Client: Which surface of the target, a DUF2288 domain-containing protein from Gammaproteobacteria, does this antibody Fv cover?

Target: MQDEHPDVRQPDLLRSKLALETALIGWRELEIHHARGCVVQVSTALDLAEVGLQLTQDNRTQFQQWLDSGAVGTVADEDAQAWHQKNTELWALVVAPWVLVQQVQKQNSPTNTRLQ

Starting design: VH: QVQLVQSGAEVKKPGASVKVSCKASGYTFLDTIIHWVRQAPGQGLEWMGYITNLLHKPSYHQNFKDRVTMTRDTSISTAYMELSRLRSDDTAVYYCAREIYTRDIGYEIAIWGQGTTVTVSS VL: DIVMSQSPSSLSASVGDRVTITCKSSQSLYDSLYNRNYLAWYQQKPGKSPKLLIYWADNRESGVPDRFSGSGSGTDFTLTISSLQPEDFATYYCQQSYSEMTFGQGTKLEIK

This is the structural model for those sequences.
Amino acid sequence: MQDEHPDVRQPDLLRSKLALETALIGWRELEIHHARGCVVQVSTALDLAEVGLQLTQDNRTQFQQWLDSGAVGTVADEDAQAWHQKNTELWALVVAPWVLVQQVQKQNSPTNTRLQ
Amino acid sequence: QVQLVQSGAEVKKPGASVKVSCKASGYTFLDTIIHWVRQAPGQGLEWMGYITNLLHKPSYHQNFKDRVTMTRDTSISTAYMELSRLRSDDTAVYYCAREIYTRDIGYEIAIWGQGTTVTVSS
Amino acid sequence: DIVMSQSPSSLSASVGDRVTITCKSSQSLYDSLYNRNYLAWYQQKPGKSPKLLIYWADNRESGVPDRFSGSGSGTDFTLTISSLQPEDFATYYCQQSYSEMTFGQGTKLEIK
């Protein structure tokens, strides 16, 4: 048994931590961060914990690609208004100073991205 | 240790523009939000706006919206504030400042540049 | 804009005195996501950049002497210096970072 050296793969451990820290939050609680310019909308096609990981690692190239494709970006005014009216719940992940948000879809959970 | 180093003092005539630079040292460029604050002689602190490095999005206080431009250059970790159509009452010390944060908290402005004196006189 | 009202505008005191500076915001600074108030206190000496003393209303920044304390929540906040030292004579500002940023007008603390 090889147990003298814990196999700490920091990206994998960090990704798991970020997935555990992801929560459903009503939009009205997030509005202060939106007003501060710190809310990042993440496409439902992406894994929220993976986006959080790349942010933590300061991956400028990956984020520029996501910005260019529209996979991440600011929250549009009409979305913010609609979410305010119903206090829409969003998946939220804090990677300070950012709050990453993603619309809830049953097949697109931040913690459930298995492609099996 | 994070530091913000600003460009040197400027003397300008009314109607001119000034561009102040703020070089940030740090490994988390995407996490950086740079605020600009000025202080006229004998006066309090006046917030001018911020720019986010991740979204490349400035937000300006209404009093400066028509005259200020905030930009950044990712290749040299530097933010800029340019103020146009200078008037004598724009004479002030201009500061850049960075928010300090941890993963489980919000953030406060805790790191300030040394300040850049801009004097506007005929 | 959130308006920050500081009181008093100036204060004369002696070494060893206890002083209290208040700051009121025009709206609550409380963030329920993180359970904290976005209120900071700064000290500024002539010719120097502001120096952070207190963040999130009641948290002392590293290296700040324990004679400085902050308290309050929502709209009402207080900075207390329990026993003034000669180096504490300065101007003090509160600052909110809840929405945009605004500073109080400052409190000049002078030696008596």

Consultant: It covers a largely hydrophobic patch around target Leu55, Phe63, Pro97 and Trp98, edged by Asp58 and Arg60, plus a helix bearing Ile32, His33 and Arg36. Numbering runs sequentially along each chain. All structures and binding effects here are computed estimates, untested by experiment.

Client: What is the binding outcome of heavy-chain R103D and Y107P?

Consultant: No meaningful shift is predicted. In CDR-H3, Tyr107 lies against target Arg36, Cys38, Ala96 and Pro97, hydrogen-bonding to the Pro97 backbone, while proline only grazes Arg36. Neither residue at 103 holds a contact. The ring seems dispensable, and the start remains the incumbent, our best so far.

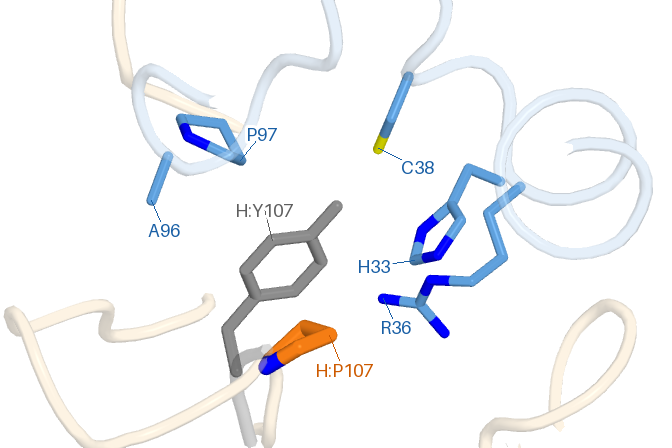
Heavy-chain Y107P, old side chain gray and new orange, with target Arg36, Cys38 and Pro97 in blue. Throughout, dashed lines are the polar contacts of just the one model drawn; the description keeps to bonds found in a majority of the models.

Client: Do heavy-chain Y101S and R103D undermine what the incumbent does well?

Consultant: No, the mutant is predicted to keep pace, without displacing it. Position 101 trades ring packing on target Pro97 for a serine hydrogen bond to the Ala96 backbone, perhaps an even exchange. Position 103 stays unengaged.

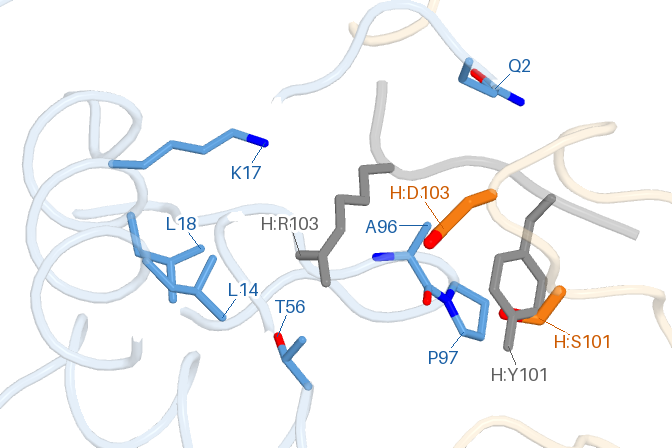
Heavy-chain Y101S and R103D, with target Ala96 and Pro97.

Client: After heavy-chain T28N and D31R, does binding go down?

Consultant: No, predicted binding rises sharply, making this the incumbent. In CDR-H1, Thr28 only brushes target Asp58, whereas asparagine rests against it and hydrogen-bonds to the backbone of target Leu55 and Thr56. Heavy-chain Asp31 touches target Pro97, while arginine reaches Leu55 and Val95 and bonds to the Ala96 backbone. Its long stem and hydrogen-donating tip plausibly suit that surface, though neither swap is tested alone.

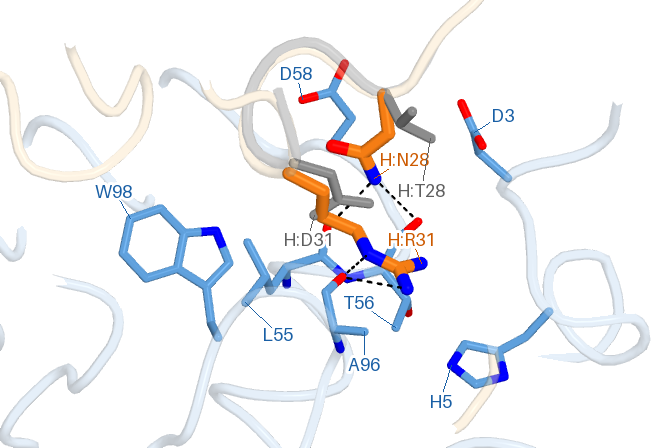
Heavy-chain T28N and D31R, with target Leu55, Thr56, Asp58 and Ala96.

Client: Does binding survive heavy-chain L54I and H56N intact?

Consultant: Yes, intact in the model, and the incumbent stays. In CDR-H2, Ile54 keeps leucine's hydrophobic contacts with target Leu55, Phe63 and Trp98 and adds Val40. Asn56 gives up histidine's hydrogen bond to target Gln64. These changes may be minor or may cancel.

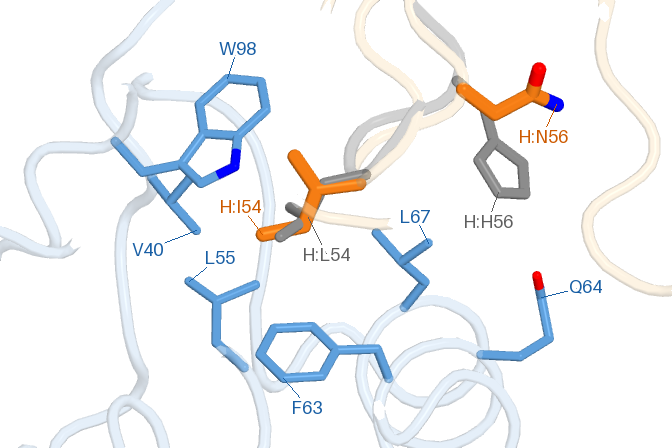
Heavy-chain L54I and H56N, with target Val40, Phe63, Gln64 and Trp98.

Client: Evaluate the effect of heavy-chain H56N and Y107K on affinity.

Consultant: There is no discernible effect on computed affinity, so neither is kept. The bond to target Gln64 goes again, apparently cheaply. Heavy-chain Tyr107 has no lasting contact in this incumbent, and lysine finds none.

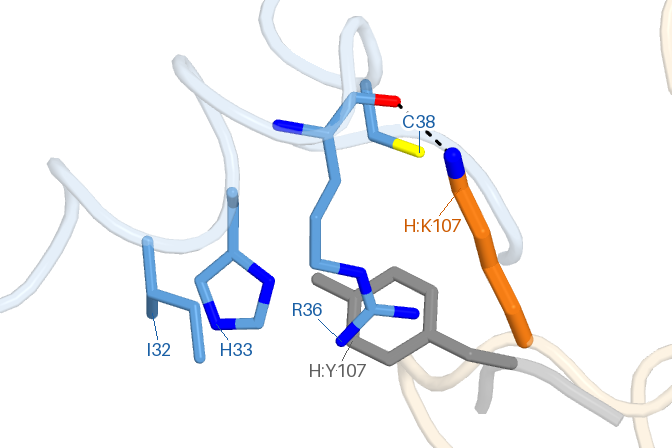
Heavy-chain Y107K, with target Ile32, His33, Arg36 and Cys38.

Client: Do heavy-chain N28S and R31D leave binding intact?

Consultant: No, they severely impair predicted binding. Both positions lose their hydrogen bonds to the target backbone and most of their packing. The binder shifts, and other heavy-chain bonds to target Asp58 and Arg60 break. Short, negative aspartate probably cannot stand in for arginine, but this pair cannot apportion blame.

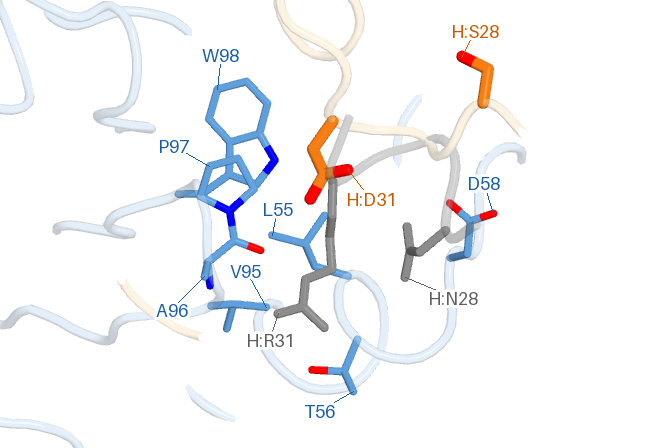
Heavy-chain N28S and R31D, with target Leu55, Thr56, Val95 and Ala96.

Client: What comes of heavy-chain L30R with light-chain D31A?

Consultant: A large predicted reduction. Heavy-chain Leu30 nestles among target Leu55, Asp58, Arg60 and Phe63, its backbone bonding to Asp58 and Trp98. Arginine keeps only packing against Asp58, and its neighbors lose hydrogen bonds, suggesting that charge fits poorly here. The light-chain alanine also loses aspartate's contact with target Ile32.

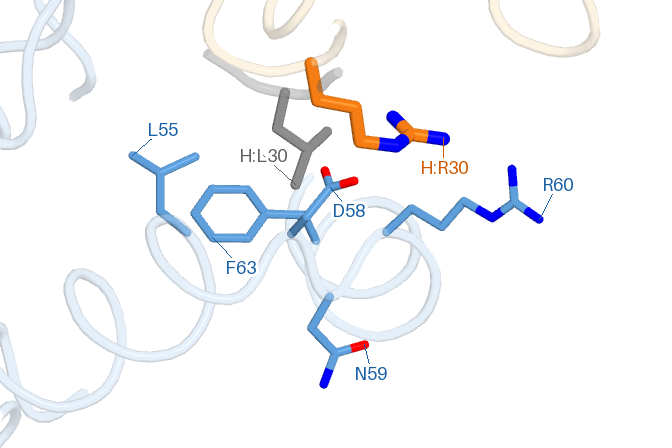
Heavy-chain L30R, with target Leu55, Asp58, Arg60 and Phe63.

Client: Do heavy-chain E99M and light-chain D31E undermine the incumbent?

Consultant: Yes, modelled binding weakens, though the contacts do not explain why. Neither residue at heavy-chain 99 engages the target consistently here, and light-chain Glu31 touches target Ile32 just as aspartate does.

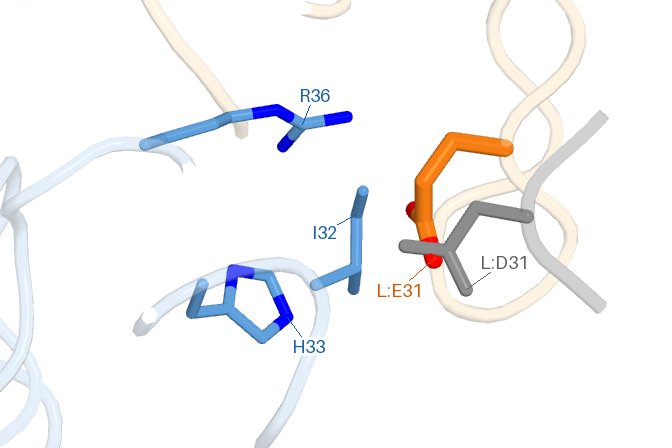
Light-chain D31E, with target Ile32, His33 and Arg36.

Client: After heavy-chain Y50K, does binding drop?

Consultant: No, it is predicted to rise, and this mutant becomes the incumbent. Lysine at this CDR-H2 position keeps tyrosine's hydrogen bond to the target Arg36 backbone. Elsewhere, heavy-chain Tyr107 gains a bond to the target Pro97 backbone, while heavy-chain Ser77 loses one to target Arg60. The swap alone earns the credit, but its mechanism is unclear.

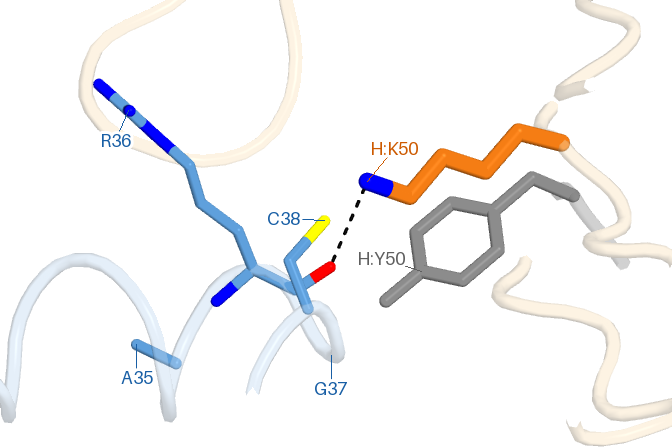
Heavy-chain Y50K, with target Arg36 and Gly37.

Client: Does binding survive heavy-chain N28S with light-chain Y38F?

Consultant: Yes, and it improves in the prediction, so both carry forward. Heavy-chain Ser28 lacks asparagine's bonds to target Leu55 and Thr56, so those appear nonessential. In CDR-L1, Phe38 keeps tyrosine's contact with target Arg36 but leaves Ile32. Light-chain Asp31 gains a salt bridge to target Arg36, and light-chain Ser32 a hydrogen bond to target Glu29. This rearranged hold on the helix may explain the gain.

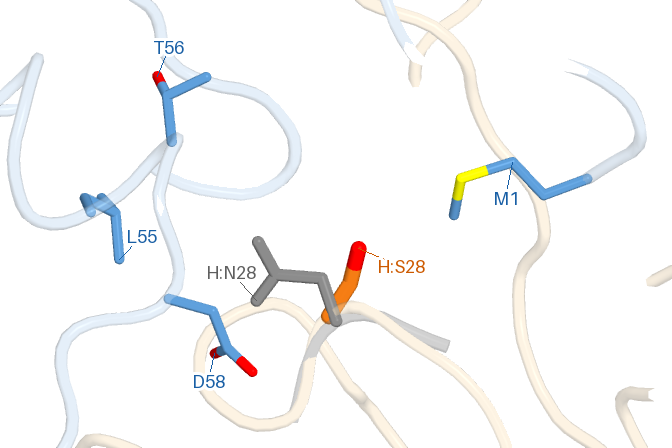
Heavy-chain N28S, with target Met1, Leu55, Thr56 and Asp58.

Client: Evaluate heavy-chain R103D by itself.

Consultant: Expected affinity is about the same, and the incumbent stands. Arg103 now touches target His5 and aspartate does not, so that contact seems to contribute little.

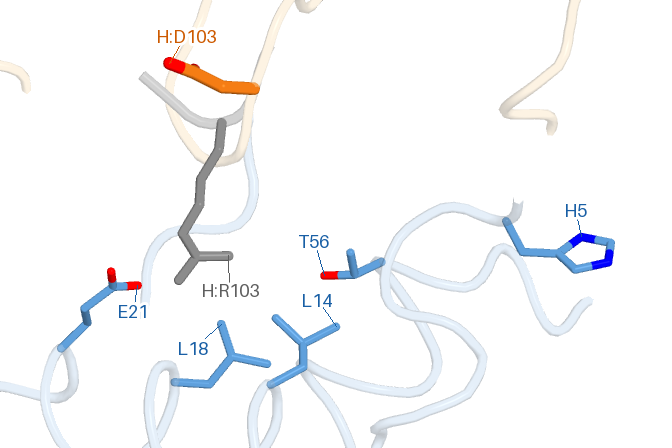
Heavy-chain R103D, with target His5, Leu14 and Glu21.

Client: Do heavy-chain T52I and R103K leave binding intact?

Consultant: No, computed binding suffers badly. Ile52 retains threonine's contact with target Trp98 and adds Gly37, but heavy-chain Leu55 and Tyr101 come away from target Val40 and Pro97, respectively. Lys103 loses target His5. Since 103 tolerates aspartate, I suspect the bulkier, nonpolar isoleucine unsettles nearby packing.

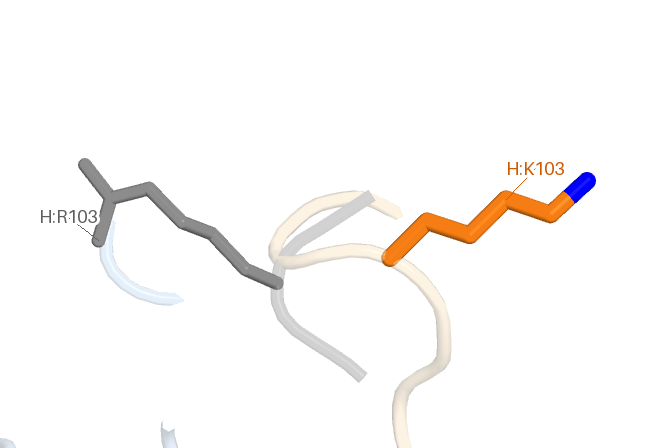
Heavy-chain R103K, with the old binder laid onto the new pose and no target residue close enough to draw.

Client: What is the outcome of heavy-chain L30D and Y101F?

Consultant: A steep fall in predicted binding. Asp30 loses all of leucine's packing, keeping only the backbone bond to target Trp98. Phe101 preserves tyrosine's contacts with target Ala96 and Pro97, so the likelier cause is charge entering leucine's partly hydrophobic niche.

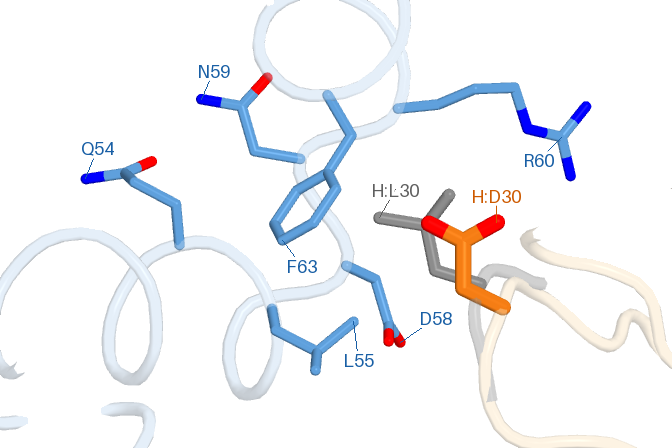
Heavy-chain L30D, with target Leu55, Asp58, Arg60 and Phe63.

Client: Do heavy-chain I33L and light-chain D31S undermine the incumbent?

Consultant: Yes, heavily, by prediction. Light-chain Ser31 only skims target His33 and lacks the charge for aspartate's salt bridge to Arg36, a plausible cause. Heavy-chain Leu33 meets target Pro97 as isoleucine does, though its different branching could also matter.

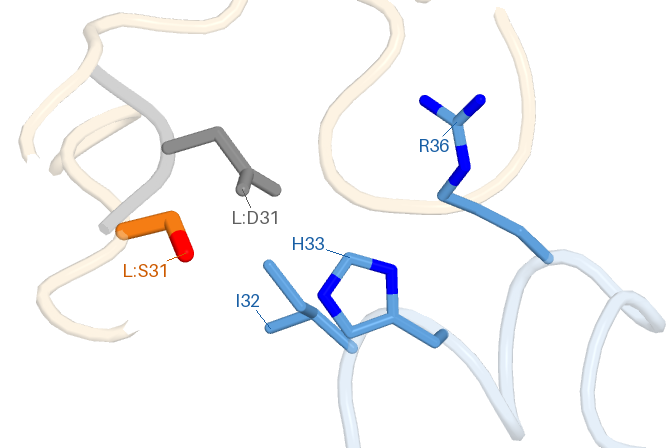
Light-chain D31S, with target His33 and Arg36.

Client: After heavy-chain R31D and light-chain Y98L, does binding go down?

Consultant: Yes, modelled binding goes far down. Heavy-chain Arg31 lies along target Leu55, Val95 and Pro97 and bonds to the Ala96 backbone, whereas aspartate hardly reaches the surface. In CDR-L3, Leu98 keeps tyrosine's contacts with target Ile32 and Arg36. That points toward the arginine's loss, although the light-chain salt bridge also disappears.

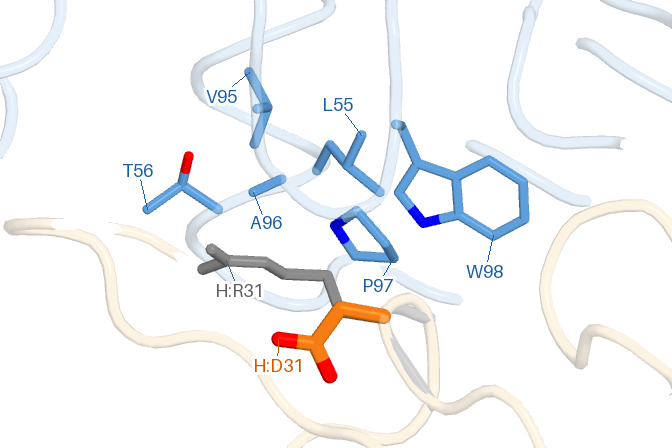
Heavy-chain R31D, with target Leu55, Val95, Ala96 and Pro97.

Client: Does binding survive heavy-chain Y101D and R103S intact?

Consultant: Yes, it is predicted to stay level, leaving the incumbent in place. Position 101 lets go of target Ala96 and Pro97, and 103 of target His5, again suggesting that these CDR-H3 contacts carry little weight.

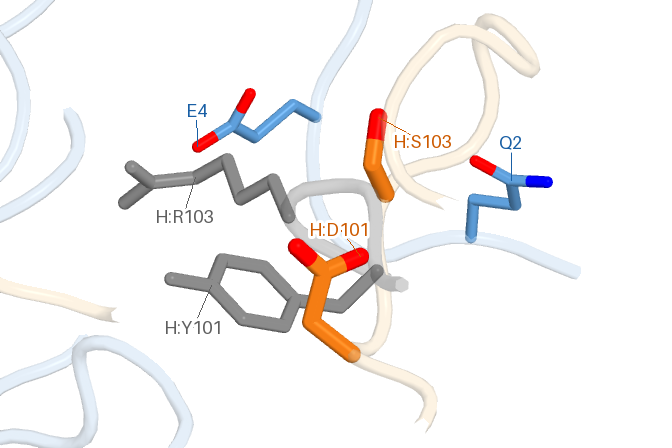
Heavy-chain Y101D and R103S, with the old binder laid onto the new pose, beside target Gln2 and Glu4.

Client: Which design ranks best overall?

Consultant: The one carrying heavy-chain T28S, D31R and Y50K with light-chain Y38F. Its predicted binding far exceeds the start's, and its interface is modelled with confidence.

Final design: VH: QVQLVQSGAEVKKPGASVKVSCKASGYSFLRTIIHWVRQAPGQGLEWMGKITNLLHKPSYHQNFKDRVTMTRDTSISTAYMELSRLRSDDTAVYYCAREIYTRDIGYEIAIWGQGTTVTVSS VL: DIVMSQSPSSLSASVGDRVTITCKSSQSLYDSLYNRNFLAWYQQKPGKSPKLLIYWADNRESGVPDRFSGSGSGTDFTLTISSLQPEDFATYYCQQSYSEMTFGQGTKLEIK

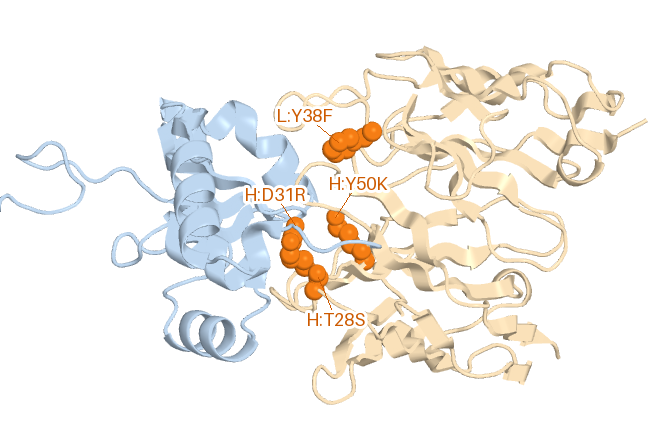
The final complex, target pale blue and binder pale orange, with side chains that differ from the start as orange spheres.

Client: What does this target want from a binder?

Consultant: The predictions favor a CDR-H1 anchor: hydrophobic leucine at heavy-chain 30 against target Leu55 and Phe63, and a long arginine at heavy-chain 31 reaching the target Ala96 backbone. Around target Arg36, they favor lysine at heavy-chain 50, negatively charged aspartate at light-chain 31 and a phenylalanine ring at light-chain 38. Heavy-chain 54 accepts leucine or isoleucine, while 56, 101, 103 and 107 look permissive.

They disfavor charge at heavy-chain 30, aspartate at heavy-chain 31, isoleucine at heavy-chain 52 and replacing light-chain Asp31, with heavy-chain I33L and E99M also suspect. Each warning rests on paired swaps, so it remains an inference.